The target is a type II toxin-antitoxin system RelE/ParE family toxin from Carbonactinospora thermoautotrophica.

Target sequence: MAYRIIFDPYADAVRKTLPLAAKVALRALLAALARDPTVVGRSVGGNPFHRSASFGKHGLVFYFDDMRQTITIKEIIWAK

Starting nanobody, numbered sequentially along the chain: QVKLQQSGGGLVQPGGSLRLSCAASESISSIYAVGWYRQAPGNQRELVATIYGHSITNYADSVKGRFTISRDNAKNTVYLQMNNLEPGDTAVYYCNLKILLPGGDLDDYWGQGTQVTVSS

This is the structural model for those sequences.
Amino acid sequence: MAYRIIFDPYADAVRKTLPLAAKVALRALLAALARDPTVVGRSVGGNPFHRSASFGKHGLVFYFDDMRQTITIKEIIWAK
Amino acid sequence: QVKLQQSGGGLVQPGGSLRLSCAASESISSIYAVGWYRQAPGNQRELVATIYGHSITNYADSVKGRFTISRDNAKNTVYLQMNNLEPGDTAVYYCNLKILLPGGDLDDYWGQGTQVTVSS
């Protein structure tokens, strides 16, 4: 895999509580991020290292791209 | 619906400190961002400090190193600690809450505003 994905403890805890449909959509987003995180998401607050990306109909991920092929998932929000 | 109640402003001398508070009327699980904006007379409202999600902070260059945003989730409250205040910090400060809605849109809520005056 081109990019390694790791989870902060807070984000990992949220991931475990997601409904099945959200988990499936999240898995698809994570696969896309692992291929190229710059194509899928957008920068947050003008900071090139902090990014966000949507998943499914109600989901948003905040992640950190260290520009050395590691993505850290900082936050997961499911708005339902 | 969600109401934001601000407190903590006032008159302070240059070099002084103030802490602003903004309490939400209810707990909200889908917060996209919470933060502080300010507006001086004759100027547009500008971003001061924001927390995206749980912990991702962003500050305007003019306040970096002097202001600190923090959040107490148990109290549904966000704070702005303002140190080494300058006359240029004089403005009405507004807290802002952005909530992620189903479908991906954001819903904005604003506090009532708190006057901060830095004057000798």

All structures here are modeled, so every effect on binding is a prediction rather than a measurement.

The first mutant is Y52L, in CDR2, where the nanobody's tyrosine lies against target Val44, Gly45 and Phe62. The predicted effect is negative, and the starting design remains the current lead. The mutant finds no reliable binding position, so we can only infer that leucine is too small to span the surface the ring covers.

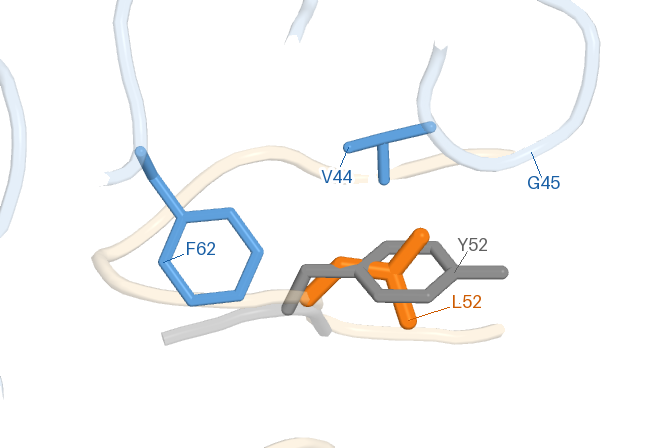
Y52L overlaid on the earlier pose near Val44, Gly45 and Phe62, with the old side chain gray, the new one orange and target residues blue. Only one of the repeated predictions is pictured each time, with dashes for its possible hydrogen bonds; the description keeps to bonds found in a majority of the models.

G53D changes the neighboring glycine, which only grazes target Phe62 and Glu75. This is computed to be unfavorable. No convincing complex emerges; there may be little room for a side chain, and a carboxylate near Glu75 could add repulsion.

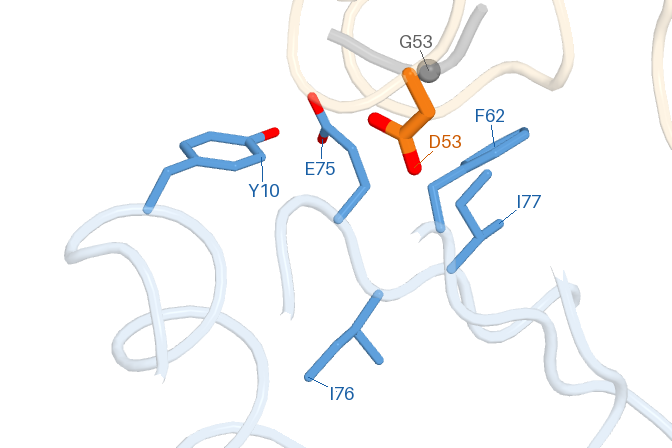
G53D overlaid on the earlier pose, near target Phe62 and Glu75.

G53Y puts an uncharged aromatic ring at that same lightly contacting position. Its predicted effect is negative. Again the placement is uncertain, which suggests that charge is not the whole story and that space or backbone geometry matters.

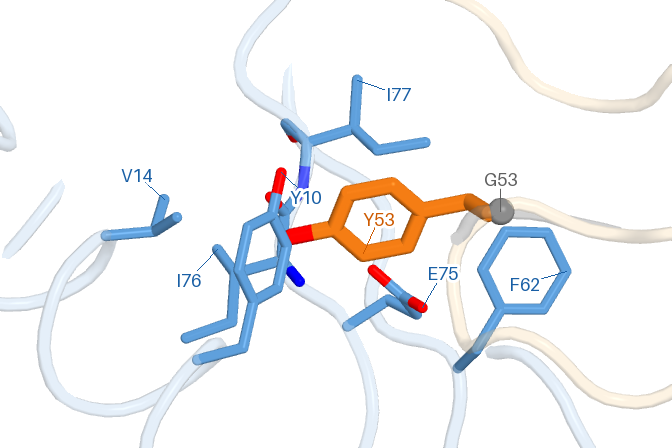
G53Y overlaid on the earlier pose, among target Tyr10, Val14, Phe62 and Glu75.

Over in CDR3, G104L replaces a glycine that just brushes target Lys57. The mutation is computed to be strongly favorable, and this mutant becomes the current lead. Leucine settles against target His58 and Gly59, while binder Leu100 gains target Leu60 and binder Pro102 reaches Ala79 and Lys80. Burying a nonpolar side chain probably helps seat the whole loop. That seems to outweigh the loss of binder Ser30's contact with Ala79 and of backbone hydrogen bonds linking binder Ser55 to Glu75 and binder Gly103 to Lys57.

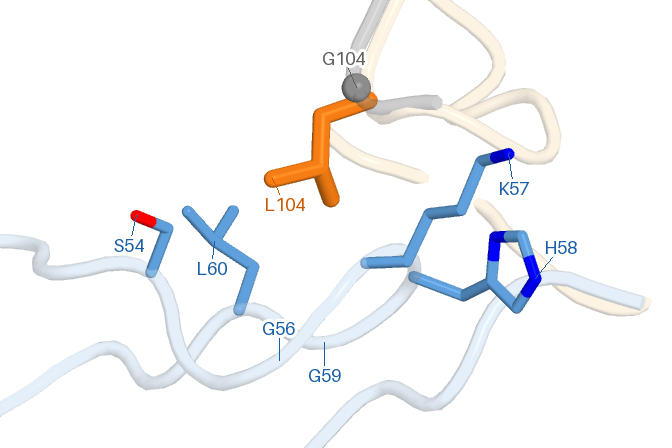
G104L beside target Lys57, His58, Gly59 and Leu60.

L100F, built on that lead, enlarges a CDR3 leucine nestled among target Leu60, Ile77 and Ala79. The predicted effect is strongly negative. Phenylalanine touches the same residues, but binder Pro102 loses Ala79 and Lys80. The ring may be too bulky for this hydrophobic patch, pushing the nearby loop away.

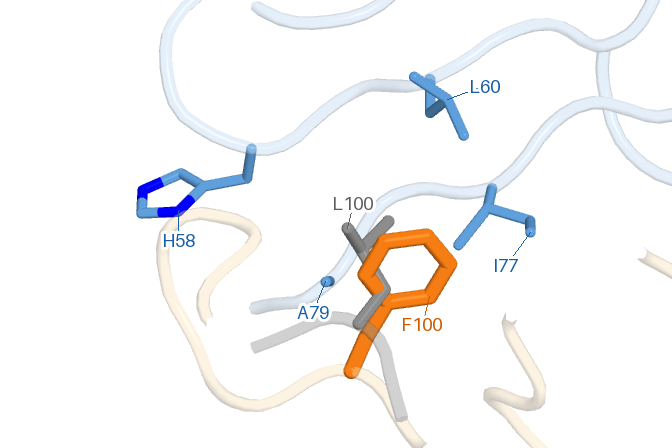
L100F among target Leu60, Ile77 and Ala79.

I56T alters a CDR2 isoleucine in contact with target His50, Phe62 and Lys74. It is computed to be roughly neutral and is not retained. Threonine keeps only His50, while binder Asn58 picks up contact with target Gly45. The isoleucine's extra reach apparently contributes little here, or the new contact compensates.

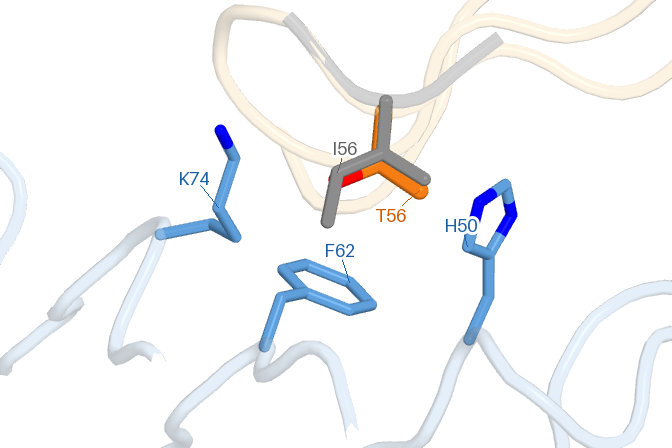
I56T near target His50, Phe62 and Lys74.

In CDR1, Y32I removes a tyrosine that rests on target Leu60 and Phe62. The computed result is strongly unfavorable. Isoleucine keeps both neighbors and adds Ile77, and the CDR3 backbone gains hydrogen bonding to target Lys57. However, binder Ile56 loses Lys74, Leu100 loses Leu60 and Pro102 loses Lys80. Tyrosine's broad ring may help position the surrounding loops in a way that hydrophobicity alone cannot.

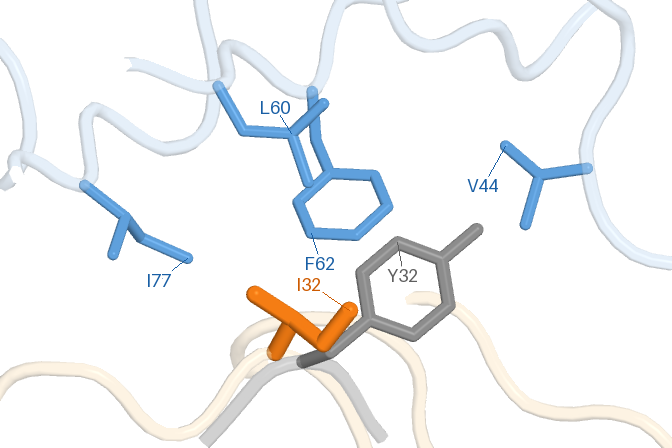
Y32I beside target Leu60, Phe62 and Ile77.

L104F exchanges the leucine lying against target His58 and Gly59 for an aromatic residue. Here the predicted effect is markedly negative. The ring extends to target Ser54 and Lys57 as well, and binder Ser55 gains hydrogen bonding to Glu75, but binder Gly103 loses its backbone hydrogen bond to His58. A wider footprint may come at the price of a poorer loop fit.

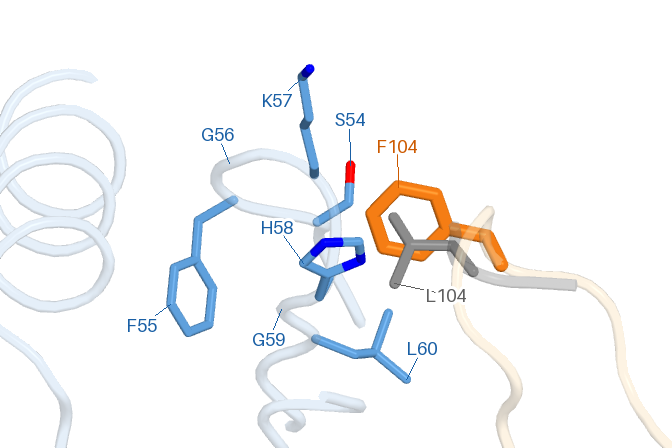
L104F alongside target Ser54, Lys57, His58 and Gly59.

G53S tries a small polar side chain at the glycine that skims target Phe62 and Glu75. It is computed to be very unfavorable. As with aspartate and tyrosine, no dependable binding arrangement appears. Since even serine is poorly tolerated, the loop probably needs either glycine's lack of bulk or its unusual backbone freedom.

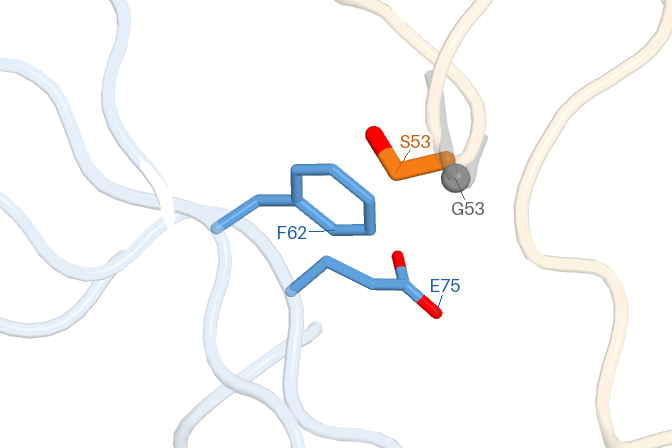
G53S next to target Phe62 and Glu75.

L104V shortens the side chain that meets target His58 and Gly59. The predicted effect is strongly negative. Valine touches Ser54 and His58 but not Gly59; binder Leu100 loses Leu60, Pro102 loses Ala79 and Tyr52 loses its packing with Gly45. The backbone hydrogen bonds that disappeared with G104L return, evidently without compensating. Valine, branched close to the backbone, seems unable to seat CDR3 as leucine does.

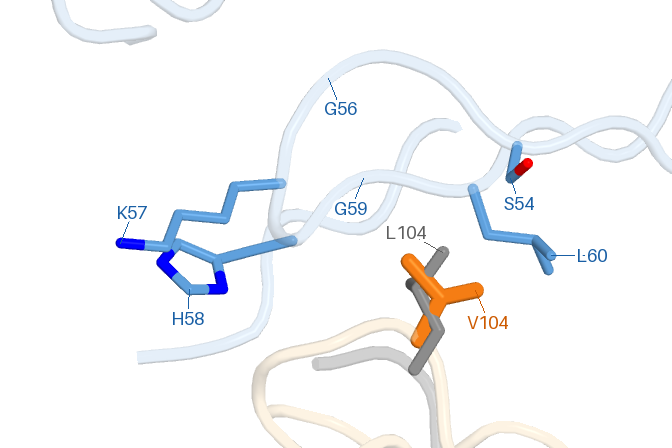
L104V near target Ser54, His58 and Gly59.

L104R places a long, charged side chain at the same site by target His58 and Gly59. This is computed to be highly unfavorable. The model cannot place the nanobody with any certainty, so there are no contacts to interpret, although a positive charge near target Lys57 is a plausible liability.

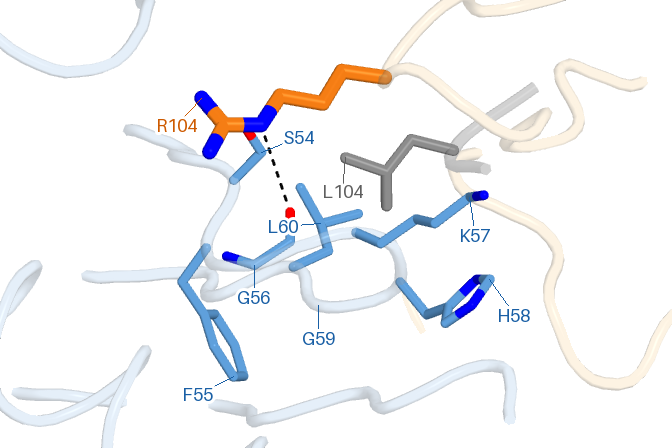
L104R with the target segment from Ser54 to Leu60.

Y32H substitutes a smaller, more polar ring for the tyrosine on target Leu60 and Phe62. Its predicted effect is sharply negative. Histidine makes no consistent contact and the nanobody shifts. New interactions appear, including a hydrogen bond from binder Tyr52 to target His50, but binder Ile56 loses His50 and Lys74. Taken with Y32I, this points to a need for a large, mostly nonpolar ring.

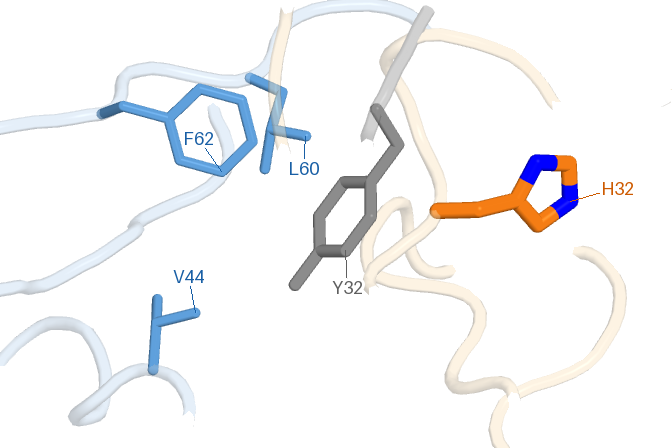
Y32H near target Val44, Leu60 and Phe62.

G103Q adds a side chain to the CDR3 glycine whose backbone hydrogen bonds to target His58. The predicted effect is about neutral, so the current lead stays. Glutamine preserves that bond and adds a main-chain one to Lys57, while binder Pro102 loses Ala79 and Lys80. These changes may cancel, and the position seems to work mainly through its backbone.

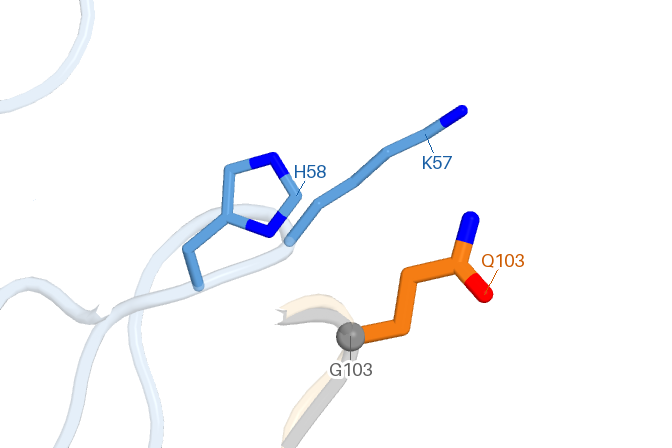
G103Q beside target Lys57 and His58.

S30I modifies a CDR1 serine that sits loosely beside the target's C-terminal stretch, Ile77 to Lys80. It is computed to make little difference and is set aside. Isoleucine contacts Ala79, and binder Asn58 gains packing and a hydrogen bond with target Asn47, but binder Pro102 gives up Ala79 and Lys80. This looks like one set of contacts traded for another.

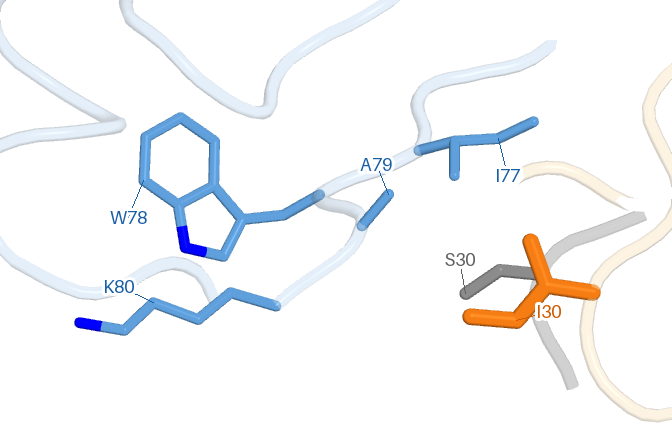
S30I alongside target Ile77, Trp78, Ala79 and Lys80.

S30N puts an amide on that same serine position at the fringe of target Ile77 to Lys80. The predicted effect is positive, and the current lead now carries G104L and S30N. Asparagine lies against Ile77 and Ala79, though binder Pro102 loses Ala79. Reaching Ile77, which isoleucine did not, may account for the gain; no new hydrogen bond explains it.

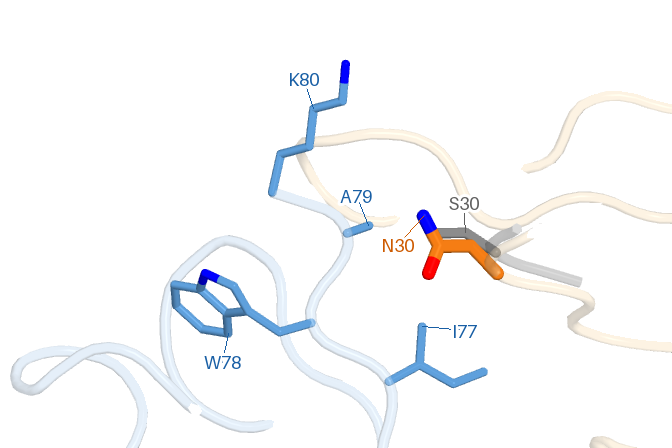
S30N alongside target Ile77, Trp78, Ala79 and Lys80.

L104R is tried again with Asn30 present, replacing the leucine against target His58 and Gly59. It is computed to be strongly unfavorable. This time arginine is placed, touching target Ser54, Lys57 and His58 and hydrogen bonding to the Gly56 backbone. Yet binder Leu100 loses Leu60, and hydrogen bonds from binder Tyr52 to Gly45 and His54 to Glu75 disappear. Accommodating the long side chain appears to disturb both CDR3 and CDR2.

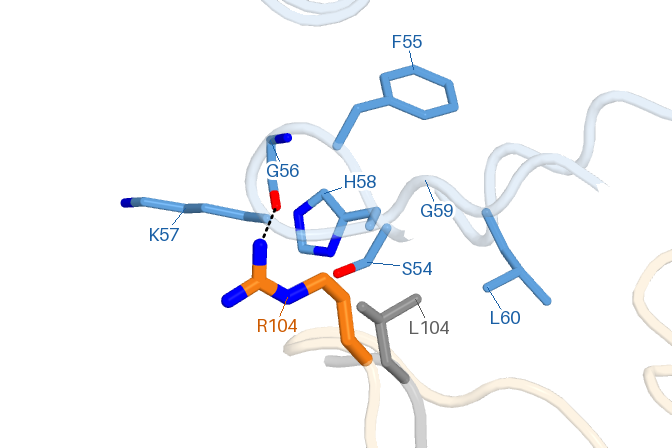
L104R near target Ser54, Gly56, Lys57 and His58.

S55F replaces a CDR2 serine that has only a glancing contact with target Lys74. The mutation is computed to be favorable and joins G104L and S30N in the current lead. Phenylalanine lies against target Tyr10 and Lys74, and binder Ile56 gains target Tyr63. The ring probably buries previously unused surface, since both a tyrosine ring and lysine's aliphatic stem make good nonpolar partners.

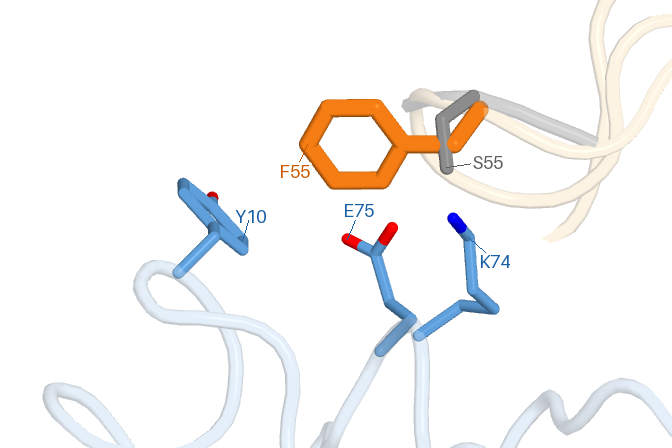
S55F near target Tyr10, Lys74 and Glu75.

Y52V shrinks the tyrosine that covers target Val44, Gly45 and Phe62 and, in this lead, hydrogen bonds to the Gly45 backbone. The predicted effect is strongly negative. Valine keeps Val44 and Phe62 but loses Gly45 altogether. Binder Ile56 trades Tyr63 and Lys74 for Val44, and binder Asn58 loses its hydrogen bond to the Val44 backbone. As with leucine, an aliphatic residue seems to lack the reach and polar tip needed here.

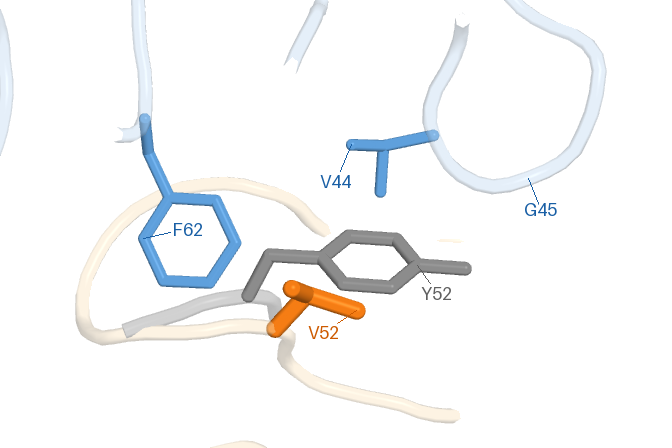
Y52V against target Val44, Gly45 and Phe62.

N58D charges a CDR2 asparagine that touches target Gly45 and hydrogen bonds to His50 and the Val44 backbone. The computed effect is essentially neutral, and the mutation is not kept. Aspartate retains only the Gly45 contact, and binder Ile56 loses Tyr63. The contacts do not explain why this costs so little; perhaps those hydrogen bonds barely improve on bonds to water.

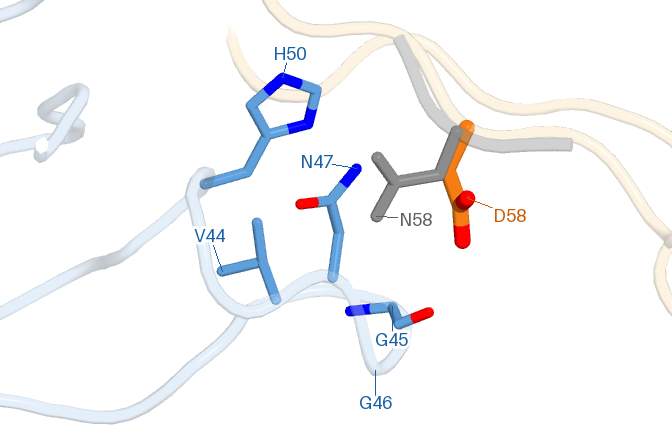
N58D near target Val44, Gly45 and His50.

The best design overall combines S30N, S55F and G104L. It has a confidently modeled interface and is predicted to be far more favorable than the starting nanobody.

Final sequence: QVKLQQSGGGLVQPGGSLRLSCAASESISNIYAVGWYRQAPGNQRELVATIYGHFITNYADSVKGRFTISRDNAKNTVYLQMNNLEPGDTAVYYCNLKILLPGLDLDDYWGQGTQVTVSS

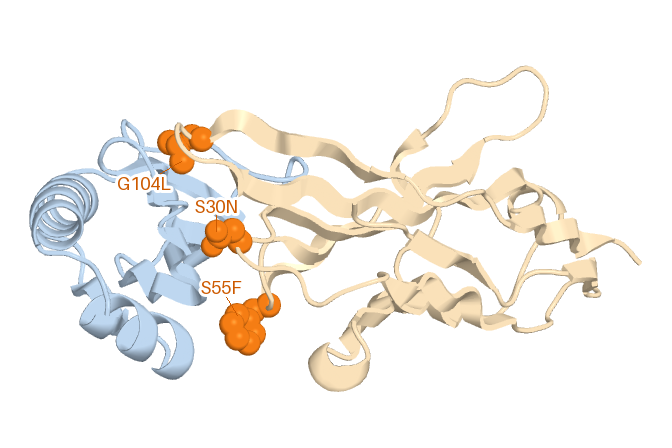
The final complex, with the target pale blue, the nanobody pale orange and the mutated side chains as orange spheres.

For this target, the predictions favor well-fitted nonpolar side chains over the strand residues Leu60, Phe62 and Ile77 and the adjoining loops. On the binder, that means tyrosine at 32 against Leu60 and Phe62, and tyrosine at 52 across Phe62, Val44 and Gly45. CDR3 does best with leucine at 100, among target Leu60, Ile77 and Ala79, and at 104, against His58 and Gly59. At the edges, binder Phe55 covers Tyr10 and Lys74, and binder Asn30 touches Ile77. Binder His54 hydrogen bonds to target Glu75, though its importance is untested, while positions 56, 58 and 103 each tolerate the substitution tried.

The predictions argue against adding a side chain at binder position 53, shrinking either tyrosine, enlarging Leu100, or making Leu104 shorter, aromatic or positively charged. Extra contacts at a mutated residue are not enough: several mutants gain them and are still computed to be unfavorable, apparently because they unsettle the fit elsewhere.